# Fitting a helical minibinder to a patch of mixed charges

A surface that mixes opposite charges with small nonpolar side chains poses an awkward chemical problem. A binder has to bring an acid to one spot and a base to another, while covering the greasy atoms nearby without burying an unpaired charge. The site considered here, on the UPF0235 protein DCG48_13125 from Alphaproteobacteria, is such a surface, and the binder is a helical miniprotein of 93 residues.

The target sequence: MAGPFAPTAGGLSVRLRLTPGGRANRIEGVIPDADGGRVLKAQVTAAPEKGKANQALVKMLAKEWGIAKSGIEVVQGQTARNKTLLIRGDGAALAEAMTNWCKTKGWSFND

The starting binder: SNYSLREAYKMIYQALENKVEDLPDYYRQGGSAAAMADKLYSFVRRISPEVAADPEFRGLLSDFRNDTGSVESAKRKLERVRDYAKRKYEENQ

Folding the sequences together gives this model.
Amino acid sequence: MAGPFAPTAGGLSVRLRLTPGGRANRIEGVIPDADGGRVLKAQVTAAPEKGKANQALVKMLAKEWGIAKSGIEVVQGQTARNKTLLIRGDGAALAEAMTNWCKTKGWSFND
Amino acid sequence: SNYSLREAYKMIYQALENKVEDLPDYYRQGGSAAAMADKLYSFVRRISPEVAADPEFRGLLSDFRNDTGSVESAKRKLERVRDYAKRKYEENQ
């Protein structure tokens, strides 16, 4: 199964499933997607309306990854639970960084 | 491949939980229970041919696949498939 991170010309593509209105702002791990591959799973307390959940998601990921919020964009799935994000930058370097970050969390792409 | 039954049921349960959440939007966008069920069957077979062959699983998935009622009716049937996978996961400790 392909992992949630893919290098692109503009940076790193991240496949993610977001639960809005949850109990906590939390990145939960990597899970399988029945339509293929794996996605990063996260929840935020913010409501889904008016882009609030997307803003909370970007804020949480920026803090977790130590990058500027302006470097993260929701490029697909603005109003869907399943989203694609773009992290702007060197895609290969970002992919290596995200692989290492997952290792520090104990998360794997190959299960 | 090399998934234990416990691992397979966990993956299947997680995927089904996501599909239960998606079902109202999926229907609103013109999706059908039959199409979703066929994709779910393919996913389950790839994870575990043993689970895909289980008559209980096949019966529950078929009930969902053949639903002709409301999204609420379809959701209840899909939840039964999810609950089957959760129960099997718990039994395979």

All structures and binding outcomes here are computational estimates, and none has been measured.

In the starting model, the binder's first helix makes most of the contacts. Its N18 hydrogen bonds to R17 on a target strand, and its E21 and D22 form salt bridges with the same arginine. Binder K19 pairs with D35 in a target loop. The nonpolar contacts come from binder M11, which rests on target P32, and from F43 in the binder's second helix, which lies against target P32 and A34.

Each variant is made from the current lead, meaning the best design so far, and is compared with it. Mutations always refer to the binder.

## Around the target's R17

The binder with N18D is a weaker predicted hit than the current lead, which is still the starting design. The original asparagine leans against target R17 and hydrogen bonds to it, including through the backbone. Aspartate might seem a natural partner for arginine, yet the variant has no reliably modelled placement on the target. Perhaps another acid so near binder E21 and D22 concentrates too much negative charge.

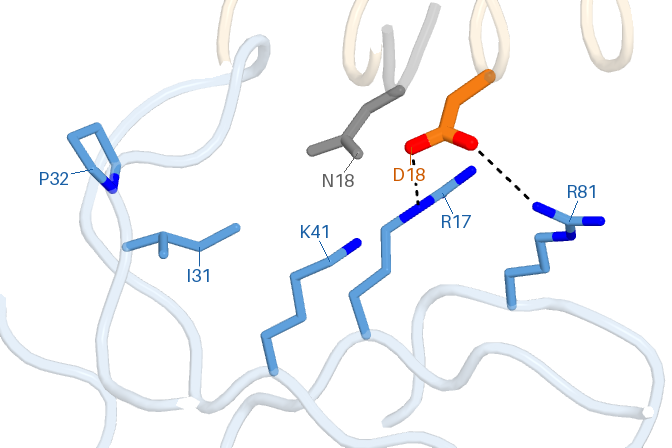
N18D, with the old side chain in gray, the new one in orange, and target residues including R17, I31 and K41 in blue. Here and below, any dashes link polar atoms that lie close in one sampled model; the description keeps to bonds found in a majority of the models.

With E21Y, the predicted interaction is severely undermined. Glutamate on the first helix offers target R17 a complementary charge, whereas tyrosine is neutral and much bulkier. The modelled complex becomes too uncertain to show where the ring goes, but losing the salt bridge is a likely cause.

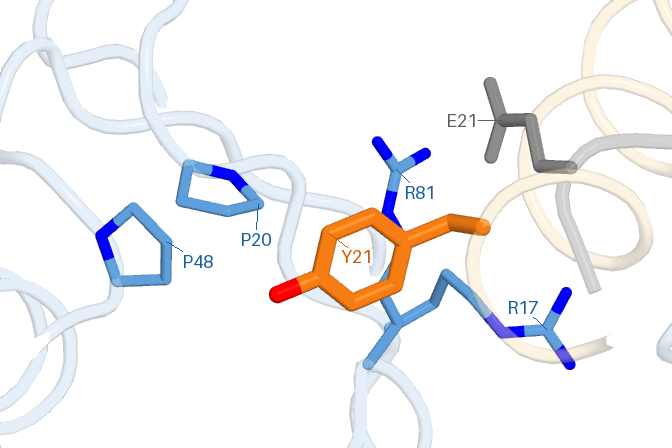
E21Y beside target R17, P20, P48 and R81.

## The second helix and positions beyond the interface

The computed outcome of R46F/I47W is a large loss in target engagement. Both positions lie on the second helix, where R46 has no consistent target partner and I47 only grazes target M1. With two large aromatic rings there, the binder no longer docks convincingly. They may crowd the interface or disturb the binder's own packing, and neither can be blamed individually.

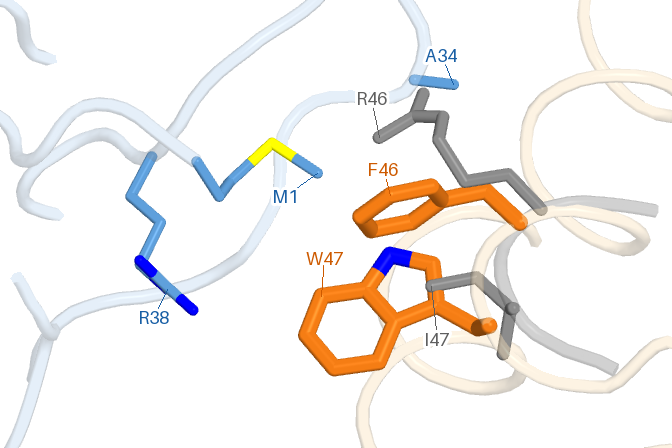
R46F/I47W near target M1, A34 and R38.

R46N versus the current lead is about equivalent in predicted binding. Neither the arginine nor the smaller, neutral asparagine keeps up a contact with the target, which suggests that this design can do without a positive charge here. The starting design remains the lead.

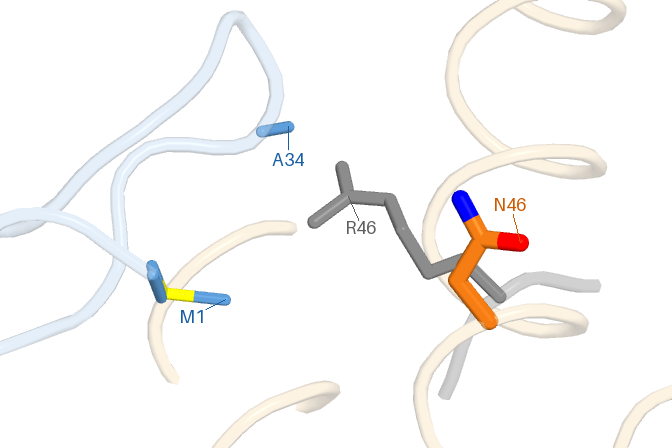
R46N with target M1 and A34.

Think of R82Y as an upgrade to predicted binding, and one that is carried forward. Position 82 is on the fifth helix, and neither side chain there makes lasting contact with the target. Elsewhere, binder S1 now touches target D111, and binder Q14 settles against target P32. The tyrosine may subtly alter how the helices sit together, but no direct contact explains the gain.

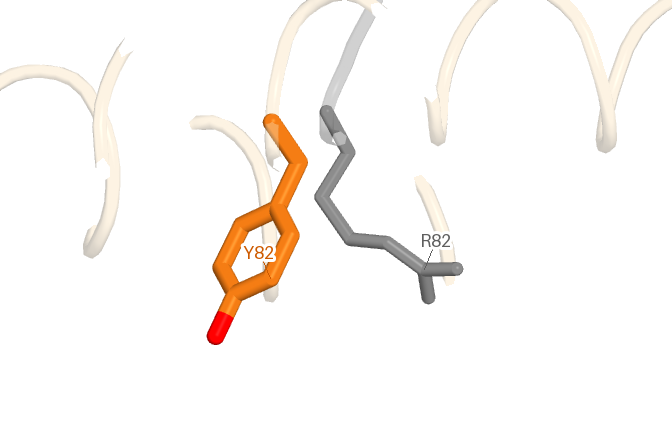
R82Y, with no target residue close enough to be drawn.

## The first helix and the N-terminus

If K19Y is applied to this new lead, binding is expected to fall sharply. Lysine reaches from the first helix to form a salt bridge with target D35. Tyrosine cannot supply that charge, and the variant's position on the target becomes uncertain. The acidic loop appears to be poorly served by a neutral ring.

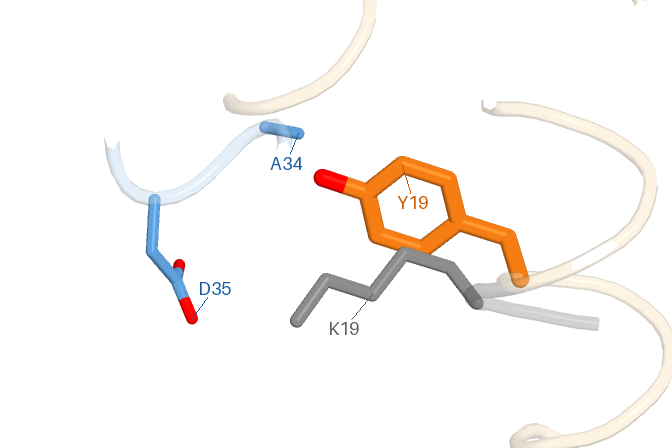
K19Y next to target A34 and D35.

The binder with A15F/K19T is a much weaker predicted hit than the current lead. The methyl group of binder A15 normally sits against target A34, about a helical turn from the lysine that pairs with target D35. This variant adds bulk at the first contact and removes the charge from the second, and no trustworthy complex emerges. Either change could be responsible, or both.

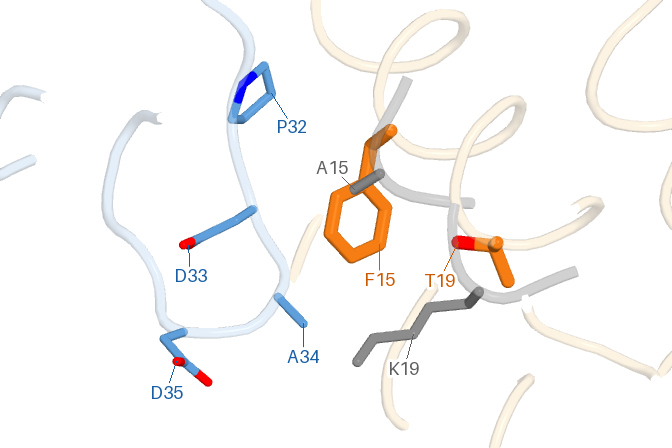
A15F/K19T along target P32, D33, A34 and D35.

Q14M undermines the modelled interaction. In the current lead, this first-helix glutamine lies across target I31 and P32. Methionine is similar in length and would seem to suit such nonpolar neighbours, but the variant cannot be placed with confidence. The contacts do not explain why, though the amide's shape or polarity may matter.

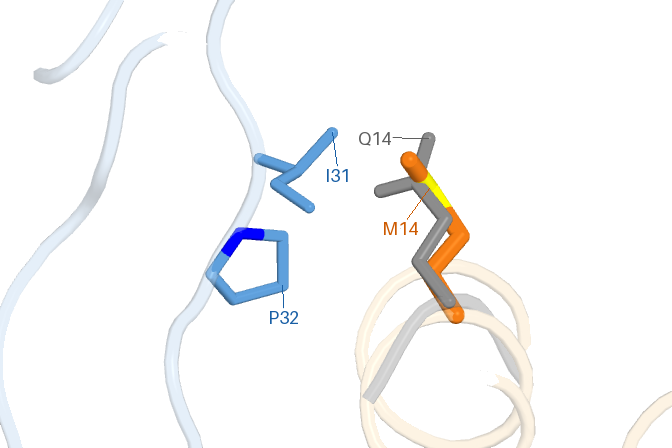
Q14M beside target I31 and P32.

For S1A, the predicted outcome is essentially no change in engagement. The binder's first residue, in a loop, touches target D111 whether it is serine or alanine, so the hydroxyl seems dispensable. A hydrogen bond appears between binder N18 and target K41 without bringing a clear benefit, and the mutation is not kept.

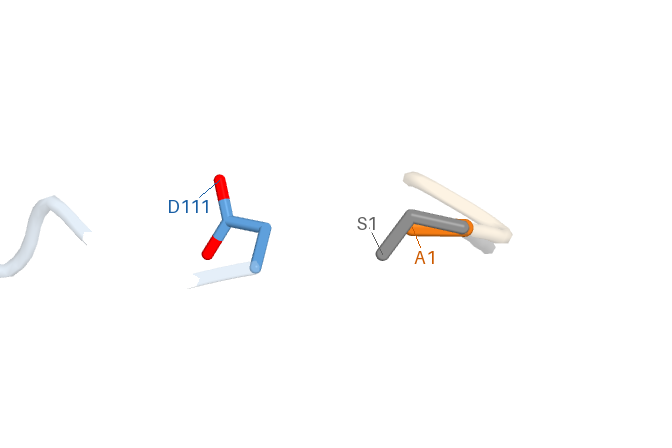
S1A with target D111.

## Facing the target from P32 to D35

Set against the current lead, A15R is predicted to be far weaker. Alanine fits against target A34, while the long, charged arginine leaves the model without a dependable binding arrangement. Because binder K19 is unchanged this time, the result shows that position 15 is sensitive in its own right. The likeliest reading is that the helix passes too close to the target loop to admit a large side chain.

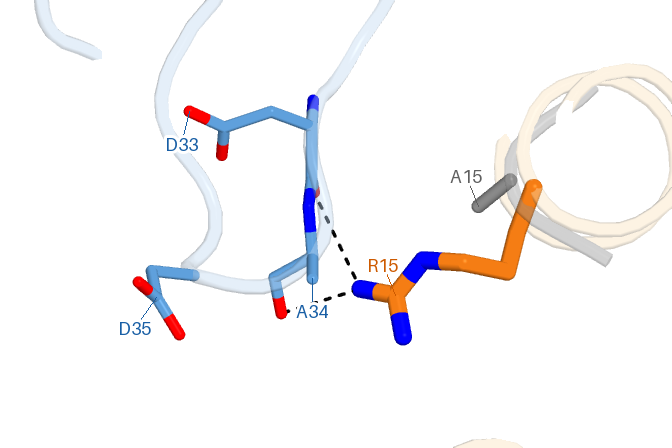
A15R near target D33, A34 and D35.

If the binder takes on K19R, predicted binding goes down. Arginine preserves both the positive charge and the salt bridge to target D35, so the contacts alone do not account for the decline. Its broad, flat tip may fit less well than lysine's compact amine. The penalty is smaller than with tyrosine, which is consistent with both charge and shape mattering here.

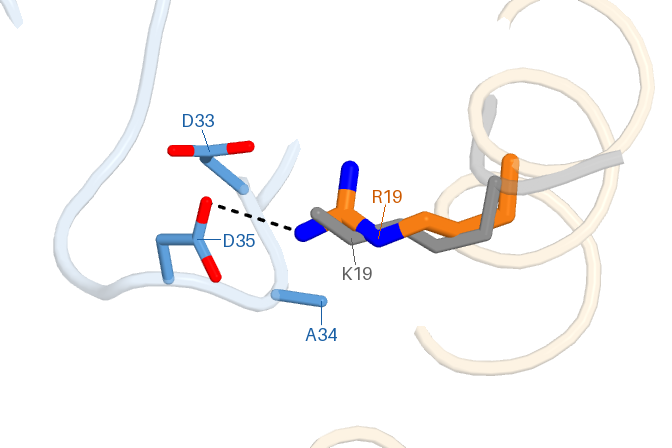
K19R beside target D33, A34 and D35.

Think of F43I as a major downgrade to computed binding. The phenylalanine extends from the second helix to cover target P32 and A34, and aromatic faces often pair well with proline rings. Isoleucine is also hydrophobic, but it is shorter and branched, and it yields no well-defined complex. Greasiness alone is apparently not enough.

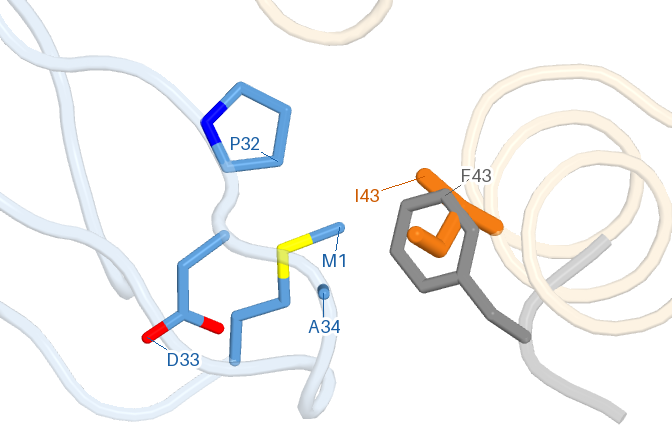
F43I with target M1, P32, D33 and A34.

The binder with F43H is a far weaker predicted hit than the current lead. Histidine keeps a flat aromatic ring at the position facing target P32 and A34, but that ring is smaller and more polar. The docking is again unreliable, suggesting that this patch needs a ring with phenylalanine's size and nonpolar character.

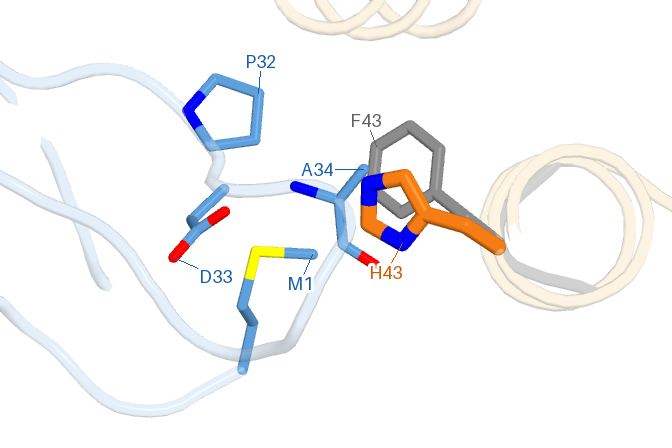
F43H laid onto the earlier design's pose, with target M1, P32, D33 and A34.

## The contacts with target R17 and M1

With N18S, the predicted interaction is greatly reinforced, and this variant becomes the current lead. Serine does what asparagine did, resting against target R17 and hydrogen bonding to it, including through the backbone. Elsewhere, a hydrogen bond from binder Y3 to target D111 is lost, so the contacts offer no obvious reason for so large a gain. One inference, which also fits N18D, is that a small, neutral, polar side chain lets the helix sit more comfortably against the target strand.

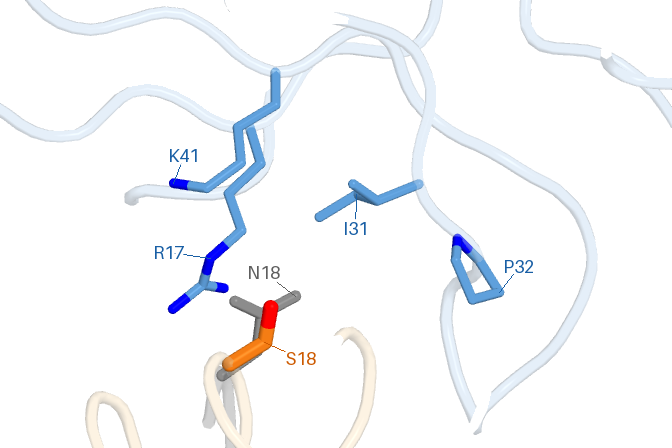
N18S beside target R17, I31, P32 and K41.

The outcome of I47V/V81A is an improvement in modelled engagement, and both mutations join the lead. On the second helix, valine only brushes target M1, as isoleucine did. On the fifth, position 81 has no persistent target contact before or after. The differences appear elsewhere: binder R46 now hydrogen bonds to the backbone of target A34, and binder E7 comes close to target D111, a pairing of like charges that is unlikely to help. Trimming these hydrophobic side chains may let the helices settle differently, but the credit cannot be assigned to either alone.

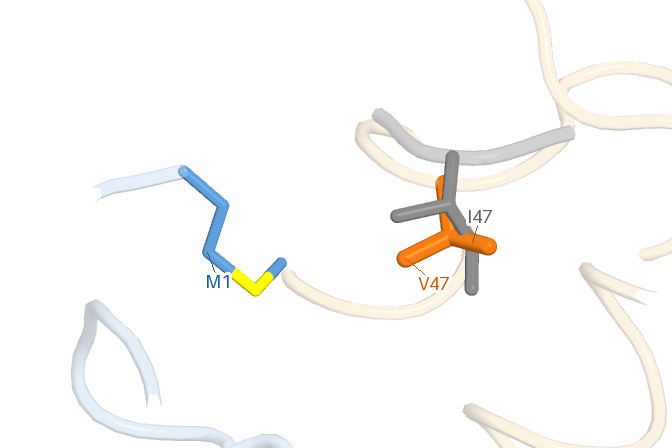
I47V near target M1.

## Over the target's I31 and P32

F43M versus the current lead is much weaker in predicted binding. Methionine replaces the ring covering target P32 and A34 with a flexible nonpolar chain, and the model finds no convincing way to seat the binder. Together with the isoleucine and histidine variants, this points to a need for a broad, flat, hydrophobic surface.

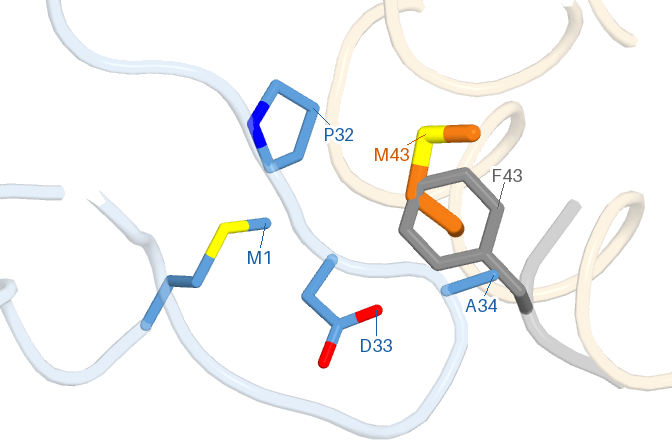
F43M with target M1, P32, D33 and A34.

Think of Q14D as a steep downgrade to expected binding. Glutamine spans target I31 and P32, whereas the shorter aspartate reaches only I31. Binder R46 also loses its hydrogen bond to the backbone of target A34. Binder Y3 gains a hydrogen bond to target R38, and binder E7 no longer sits close to target D111, but these changes evidently do not compensate. The shorter reach and a charge beside nonpolar residues are both plausible costs, and the lead keeps its glutamine.

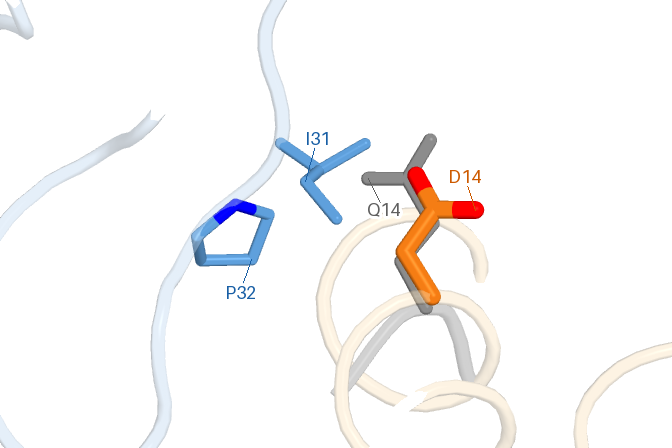
Q14D beside target I31 and P32.

## The whole interface

The best design is N18S/I47V/V81A/R82Y. It is predicted to bind far better than the starting design, and its interface is modelled with confidence.

Its sequence: SNYSLREAYKMIYQALESKVEDLPDYYRQGGSAAAMADKLYSFVRRVSPEVAADPEFRGLLSDFRNDTGSVESAKRKLERAYDYAKRKYEENQ

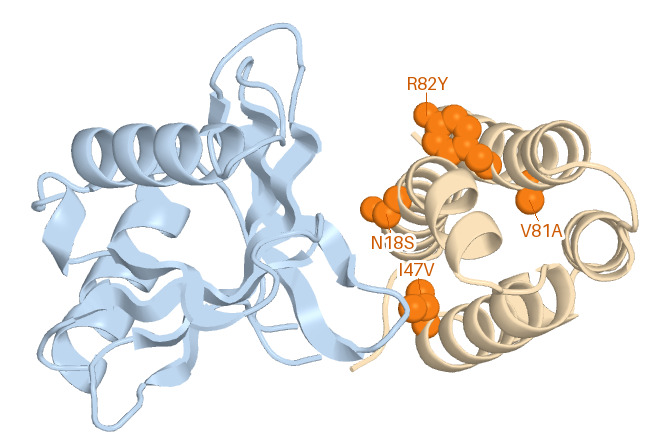
The whole final complex, with the target in pale blue, the binder in pale orange and the side chains that differ from the start as orange spheres.

Around target R17, the predictions favor a small, neutral hydrogen-bonding residue at binder position 18, with serine the best of those tried. Binder E21 and D22 supply the negative charge, and in the final model E21 also pairs with target R81. Opposite target D35, the favored residue is lysine at position 19, and even arginine falls short of it.

On the nonpolar patch, the predictions favor phenylalanine at binder position 43 over target P32 and A34, alanine at 15 against target A34, and glutamine at 14 across target I31 and P32. Binder M11 adds contact with target M1 and P32, although, like D22, it is never varied. At the edge, binder R46 reaches the target backbone. The smaller side chains at 47 and 81, taken together, and the tyrosine at 82 seem to help indirectly.

The models argue against an acid at binder position 14 or 18, methionine at 14, bulk at 15, and paired aromatic rings at 46 and 47. They also disfavor trading the charge at 19 or 21 for a neutral ring, and replacing the phenylalanine at 43 with a side chain that matches only its hydrophobicity or only its flatness.